# A helical minibinder against a Photobacterium DUF3316 protein

The starting design was a minibinder of 73 residues, its three helices lying against a DUF3316 domain-containing protein from Photobacterium. Every structure and binding effect described here was computed; none was measured.

The target: MKKIFLATLIFLFSSSIFAQNIGNNSDRLGDKQLKTAVMQDKSAAVVAGNNIRDNLDTLNSLELSKKLNIWRNTYNSTKLKNTSMTIDELYAQNGTVSYQAIVNVRYQYTVRESNK

The starting design: SNEALDRLYENSDPYIEEGIRMIQEEGESFRSLMDDFRELAEEELGGDEDRVFLALDFMQYLLLRADAIIASQ

Co-folded model of the target and the binder:
Amino acid sequence: MKKIFLATLIFLFSSSIFAQNIGNNSDRLGDKQLKTAVMQDKSAAVVAGNNIRDNLDTLNSLELSKKLNIWRNTYNSTKLKNTSMTIDELYAQNGTVSYQAIVNVRYQYTVRESNK
Amino acid sequence: SNEALDRLYENSDPYIEEGIRMIQEEGESFRSLMDDFRELAEEELGGDEDRVFLALDFMQYLLLRADAIIASQ
């Protein structure tokens, strides 16, 4: 089934209807927040946040696009620009404090301009 | 500037559903599907670089949409 599926997709792009499709790409910038679990120990939240950042650094463009929920981007175009981290302190009514790391992700990708 | 390309994306649901089935029922990974498709596209369409890029863009779109749907279940 895999070979049939892939061959069907290739056949679609063999059509002469696409022979004159020359489009421009446009650069896009994006921001996304990735949050850790809420934790009682601040240092655990920092570690969890840094684990998110380390994981992002291991991702290829497709995997990064999945993580950032991008899907109209051109092939292999998604890249990290930078990350930063903040720690939120969460105060419960009973006086306990917990922590959540927020990883701010800046990224870029390109899109193919649509026909008008 | 290609209405046909826009229509292909707008009518992509059957291909997205097949991508979901490949991953969930046949044990394919997004990376292996993308890599195998790239190799086939370069082999079959490689004389026309624009077609290769269009095909890769569309396959990536299908896989990302499939992943988003799987994650929402």
């Amino acid at each position: 089934m895999k070979k049939i599926f892939l061959a069907t997709l290739i056949f679609l792009f063999s059509s002469s209807i696409f022979a004159q499709n020359i489009g421009n790409n446009s650069d896009r910038l994006g921001d996304k927040q990735l949050k850790t679990a809420v934790m009682q120990d601040k240092s655990a939240a920092v570690v969890a946040g840094n684990n998110i950042r380390d994981n992002l650094d291991t991702l290829n463009s497709l995997e990064l696009s999945k993580k950032l929920n991008i899907w109209r981007n051109t092939y292999n175009s998604t890249k990290l620009k930078n990350t930063s981290m903040t720690i939120d302190e969460l105060y419960a009514q009973n006086g306990t404090v917990s922590y959540q790391a927020i990883v701010n992700v800046r990224y870029q990708y390109t899109v193919r301009e649509s026909n008008k | 500037s290609n209405e046909a390309l826009d229509r292909l994306y707008e009518n992509s649901d059957p291909y997205i559903e097949e991508g979901i089935r490949m991953i969930q029922e046949e044990g394919e990974s997004f990376r292996s599907l993308m890599d195998d498709f790239r190799e086939l596209a370069e082999e079959e369409l490689g004389g026309d670089e624009d077609r290769v890029f269009l095909a890769l863009d569309f396959m990536q779109y299908l896989l990302l949409r499939a992943d988003a749907i799987i994650a929402s279940q």

Binder helices 1 and 2 met a hydrophobic stretch near the target's N terminus, including F5, L9 and F13. Helix 3 touched that stretch too, and reached the target's loop from W71 to N76. Each trial mutated the best design so far, called the template, and was compared with it.

## The target's W71 loop and the interface edges

Trial 1 changed F to W at position 53 and A to V at position 68, and predicted affinity held steady. On helix 3, W53 reached the target's Y75, whereas phenylalanine had only grazed target R112. Valine rested against target W71 as alanine had. Both sites apparently had room to spare, but neither mutation was kept.

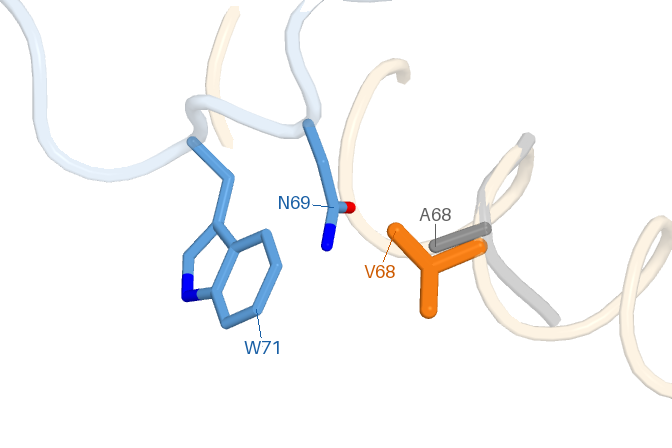
A to V at position 68 beside target N69 and W71, with the old side chain gray, the new one orange and target residues blue. Here and below, any dashes link polar atoms that lie close in one sampled model; the text goes by what most predictions agree on, which may be fewer bonds.

Trial 2, D to S at position 6 with Q to F at position 60, ranked far worse. D6 had been marginal, but Q60, on helix 3, had hydrogen-bonded to the backbone of target N73, T74 and N76. A phenylalanine side chain cannot do that, and it leaned on target L62 and S65 instead. The lost bonds were the likeliest cause.

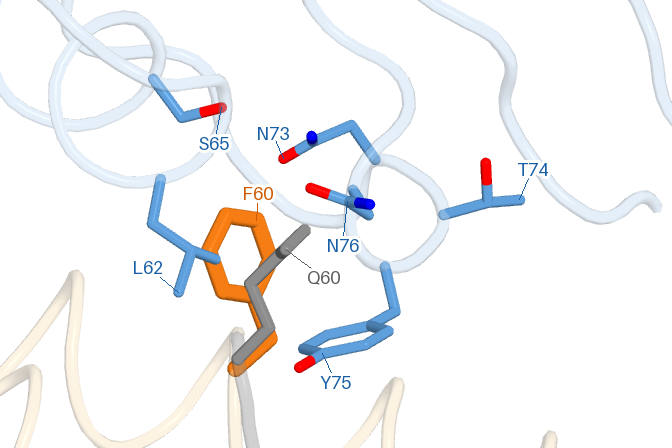
Q to F at position 60, with target L62, S65 and N73 to N76.

Trial 3 made E to K at position 18 and R to A at position 38, leaving the ranking about level. Position 18, on helix 1, touched target F5 with either charge. On helix 2, alanine gave up arginine's hydrogen bond to target Y75, which thus seemed dispensable. The template stayed.

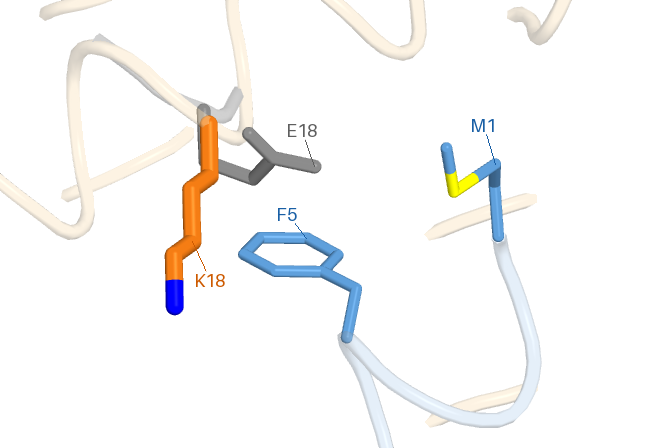
E to K at position 18, near target M1 and F5.

In trial 4, N to D at position 2 and D to E at position 6 left predicted affinity essentially unchanged. These residues near the binder's N terminus had little contact with the target before or after, and neither mutation was adopted.

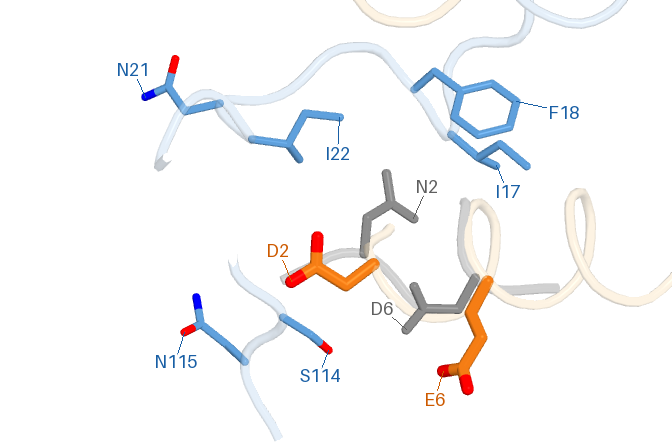
N to D at position 2 and D to E at position 6, with target N21, S114 and N115.

## Around the target's F13 and F18, and across to E63

Trial 5 changed L to M at position 54, and predicted affinity rose. Leucine, on helix 3, had lain against target F13 and R112. Methionine kept target F13 and reached F18 and I22, suggesting that a longer, flexible chain suited this hydrophobic patch. This design became the template.

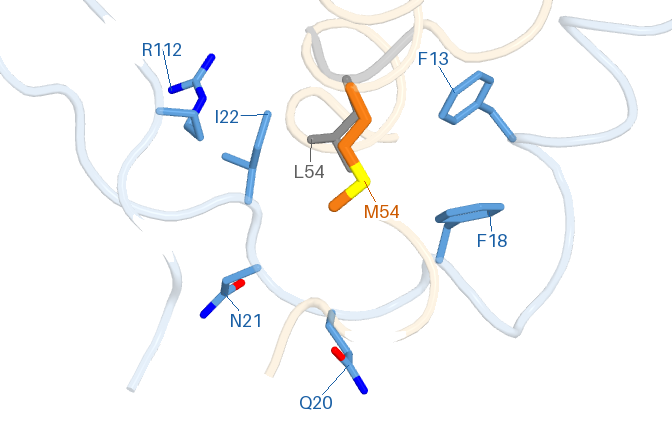
L to M at position 54, among target F13, F18, I22 and R112.

Trial 6 combined A to M at position 4 with M to W at position 54, giving a poorer predicted binder. Both positions kept their partners, but binder D50 and R51 lost hydrogen bonds to the backbone of target I22 and S14, respectively. The rigid indole may have displaced its neighbours.

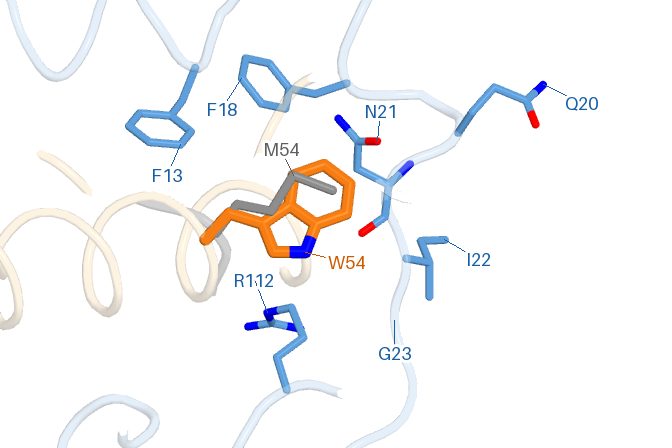
M to W at position 54, with target F13, F18 and I22.

Trial 7, L to W at position 5, was expected to reduce affinity. Leucine on helix 1 had touched target F18; tryptophan met target F13 instead, and binder D50 lost its hydrogen bond to target I22. The larger ring perhaps disturbed the patch.

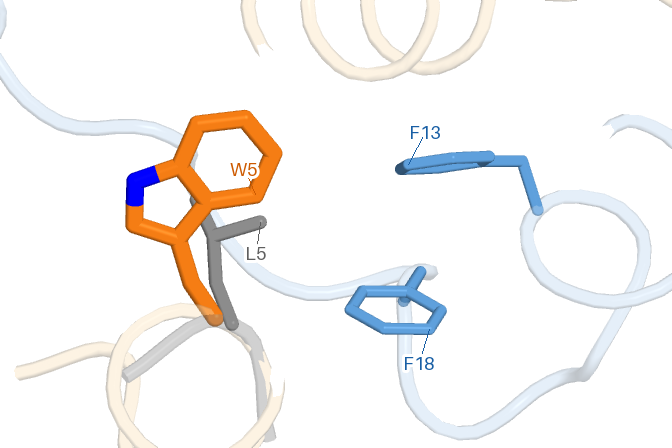
L to W at position 5, beside target F13 and F18.

With R to M at position 31 and L to P at position 56, trial 8 saw predicted affinity fall sharply. Methionine removed a salt bridge from helix 2 to target E63. Proline still touched target Y75, but it lacks a backbone amide hydrogen and probably strained helix 3. The salt bridge had also vanished in trial 3 without evident cost, making proline the stronger suspect.

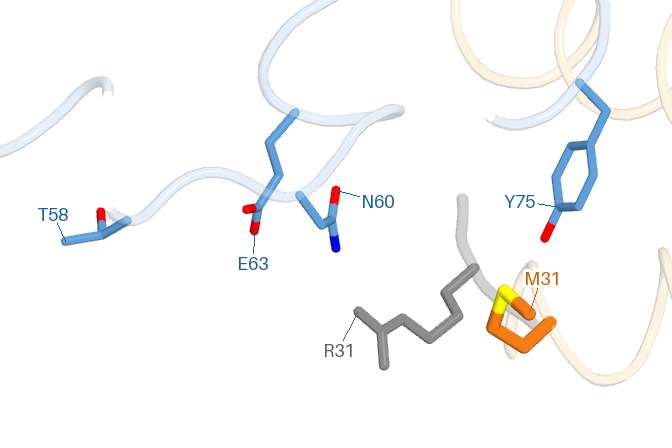
R to M at position 31, with target N60, E63 and Y75.

Trial 9 introduced L to K at position 8 and F to P at position 53, and ranked worse. Lysine kept leucine's contacts with target F13 and F18 and added L12, while binder A4 and L5 lost target F18. Position 53 remained peripheral. Either a charge among hydrophobic groups or a proline in helix 3 could have been responsible.

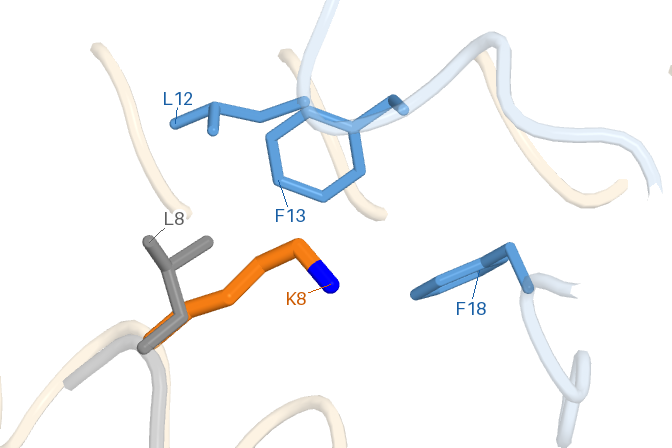
L to K at position 8, against target L12, F13 and F18.

Trial 10 changed F to Q at position 53 and M to D at position 54; the result was expected to be a weaker binder. Q53 only brushed the target. Aspartate gained a hydrogen bond to target N21 and a salt bridge to target R112, but let go of target F18 and I22. The polar gains apparently failed to repay the lost hydrophobic contact.

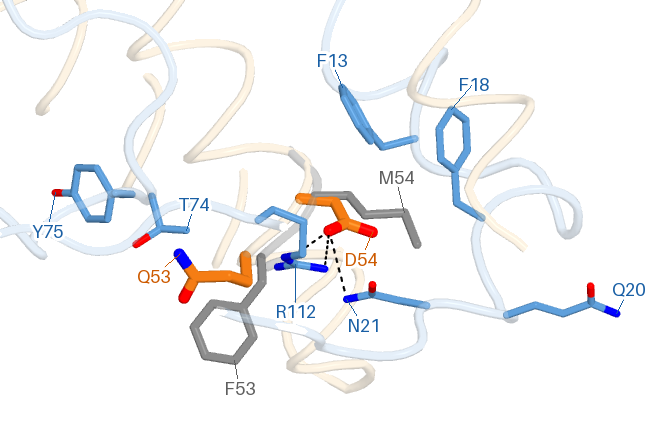
M to D at position 54 and F to Q at position 53, with target F13, F18, N21 and R112.

Predicted affinity fell in trial 11...

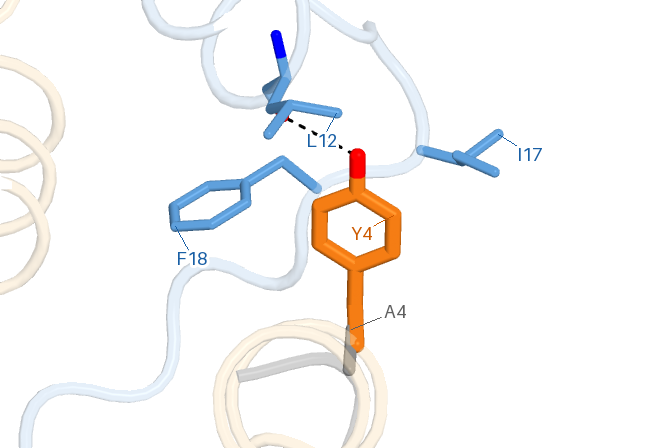
A to Y at position 4, near target L12, I17 and F18.

## The target's helices and adjoining loops

Trial 12 changed G to A at position 19 and R to N at position 31, producing a better predicted binder. On helix 1, alanine's methyl group met target F5, which glycine had scarcely reached; alanine also favors helices. Asparagine replaced the salt bridge to target E63 with hydrogen bonds to target N60 and E63. Either could have helped, and both entered the template.

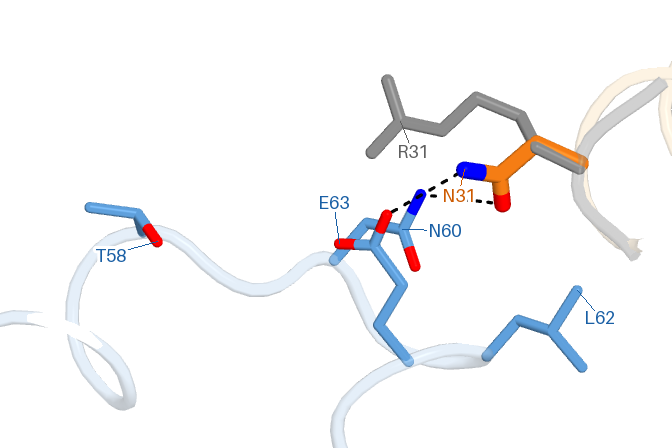
R to N at position 31, with target N60, L62 and E63.

Trial 13 made N to Q at position 31 and L to F at position 64, and predicted affinity fell steeply. The longer amide lost the bonds to target N60 and E63. On helix 3, phenylalanine kept target S65, K66 and W71 but lost target L62, while binder Q60 lost its bond to target T74. Both sites may have been sensitive to size.

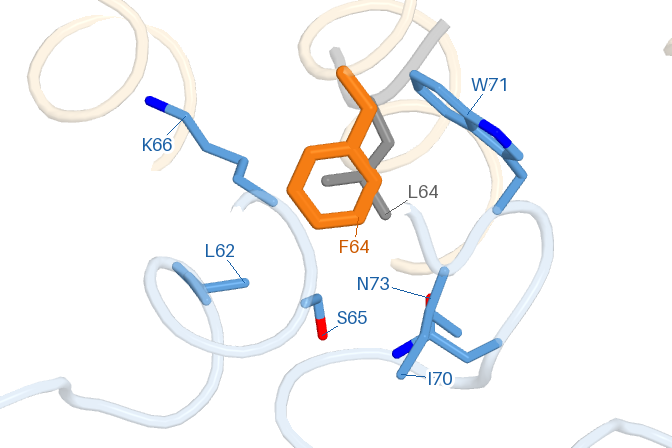
L to F at position 64, among target L62, S65, K66 and W71.

Trial 14, R to Y at position 51 with M to F at position 59, ranked about the same and was not kept. Arginine had hydrogen-bonded to the backbone of target F13, S14 and S15; tyrosine lay against target F13, F18 and A19, bonding to the A19 backbone. Further along helix 3, position 59 swapped target F5 for L6 and L9. Binder D50 lost its bond to target I22, yet gains and losses seemed to balance.

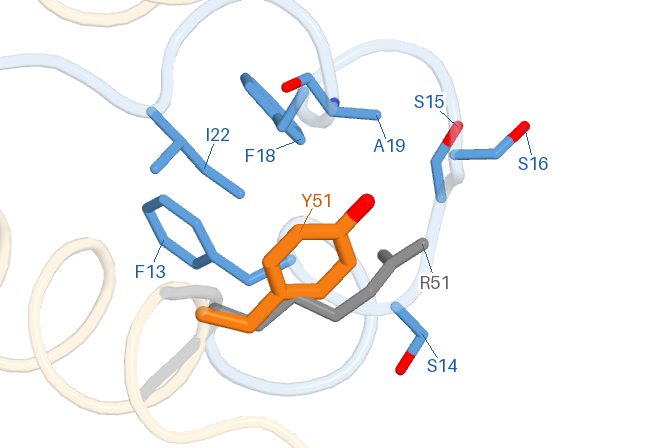
R to Y at position 51, with target F13, S14, S15, F18 and A19.

In trial 15, L to P at position 5 and D to I at position 50 were expected to reduce affinity. Proline still touched target F18 but may have unsettled helix 1. Isoleucine stayed against target I22, without aspartate's hydrogen bond. Their effects could not be separated.

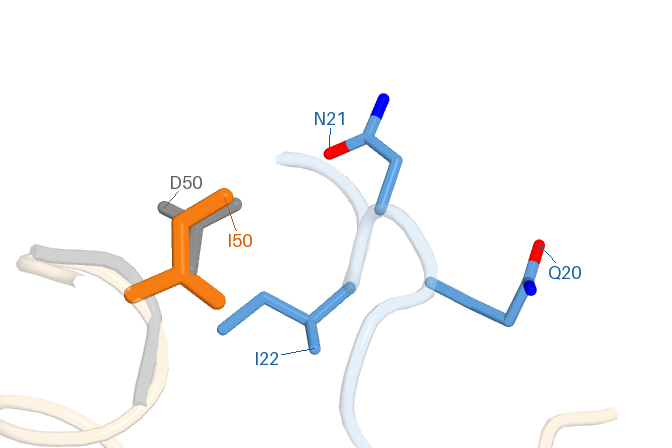
D to I at position 50, beside target Q20, N21 and I22.

Trial 16 changed E to A at position 3, and predicted affinity hardly moved. Neither side chain made lasting target contact from this spot on helix 1, and the template stood.

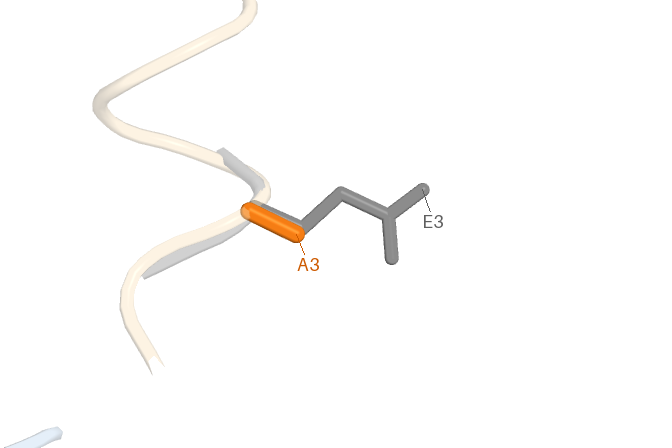
E to A at position 3, with no target residue close enough to draw.

Trial 17, A to L at position 55, gave a much poorer predicted binder. Alanine on helix 3 had touched target F13, and leucine added target L9 and I10. However, binder L45 lost target F13 and S14, suggesting that the extra bulk crowded a tight space.

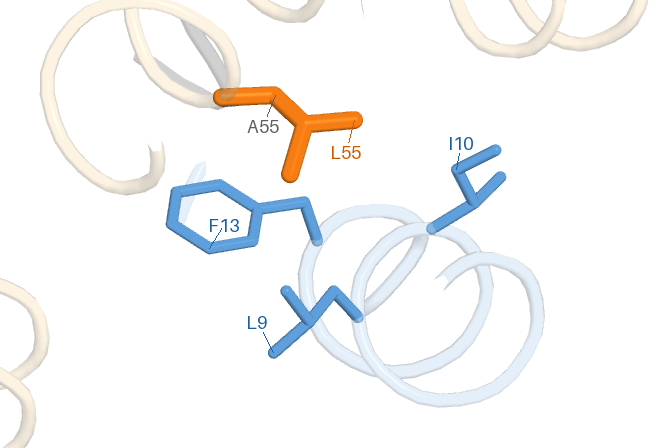
A to L at position 55, against target L9, I10 and F13.

Trial 18 changed M to L at position 22 and D to S at position 67, a pair expected to enhance affinity. Leucine on helix 1 retained target M1, K2 and F5. Serine on helix 3 still touched target K66 but lost the salt bridge. These contacts did not explain the gain. Both mutations were kept.

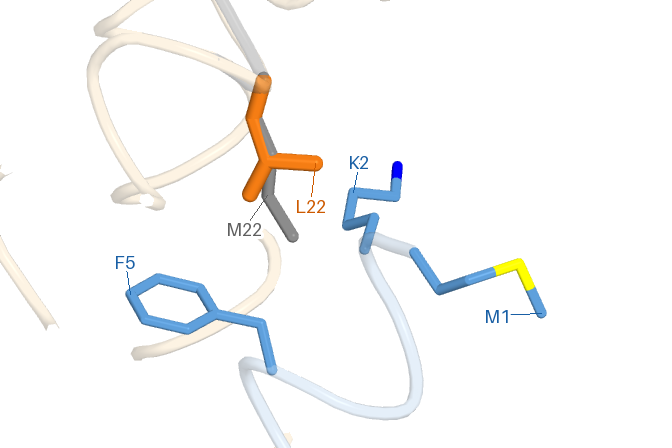
M to L at position 22, with target M1, K2 and F5.

## The whole interface

The best design came from trial 18 and ranked far better than the start, carrying A19, L22, N31, M54 and S67.

Its sequence: SNEALDRLYENSDPYIEEAIRLIQEEGESFNSLMDDFRELAEEELGGDEDRVFMALDFMQYLLLRASAIIASQ

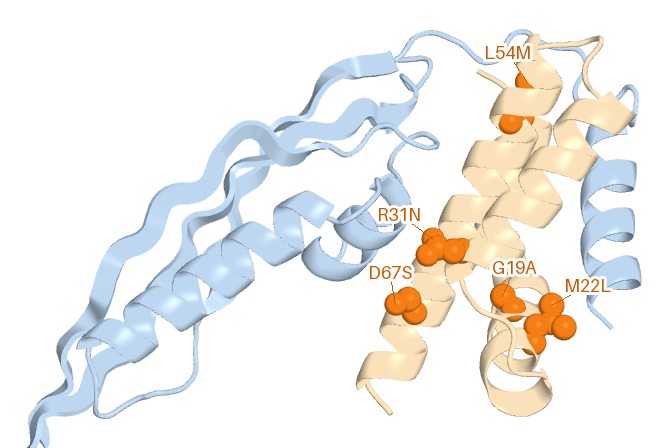
The final complex, with the target pale blue, the binder pale orange and side chains that differ from the start as orange spheres.

The predictions favored hydrophobic side chains of fitting size against the target's N-terminal region: flexible methionine at binder position 54, small alanine at 55 and leucine at 5. Paired mutations, less conclusively, supported alanine at 19, leucine at 8, 22 and 64, and serine at 67. They also favored hydrogen-bonding residues: glutamine at 60 for the backbone of the target's loop, asparagine at 31 for target N60 and E63, and aspartate at 50 for the backbone of target I22.

The predictions argued against extra bulk at binder positions 5 and 55 and, from paired mutations, against tryptophan at 54, phenylalanine at 60 or 64, charge at 8 or 54, and proline within the helices.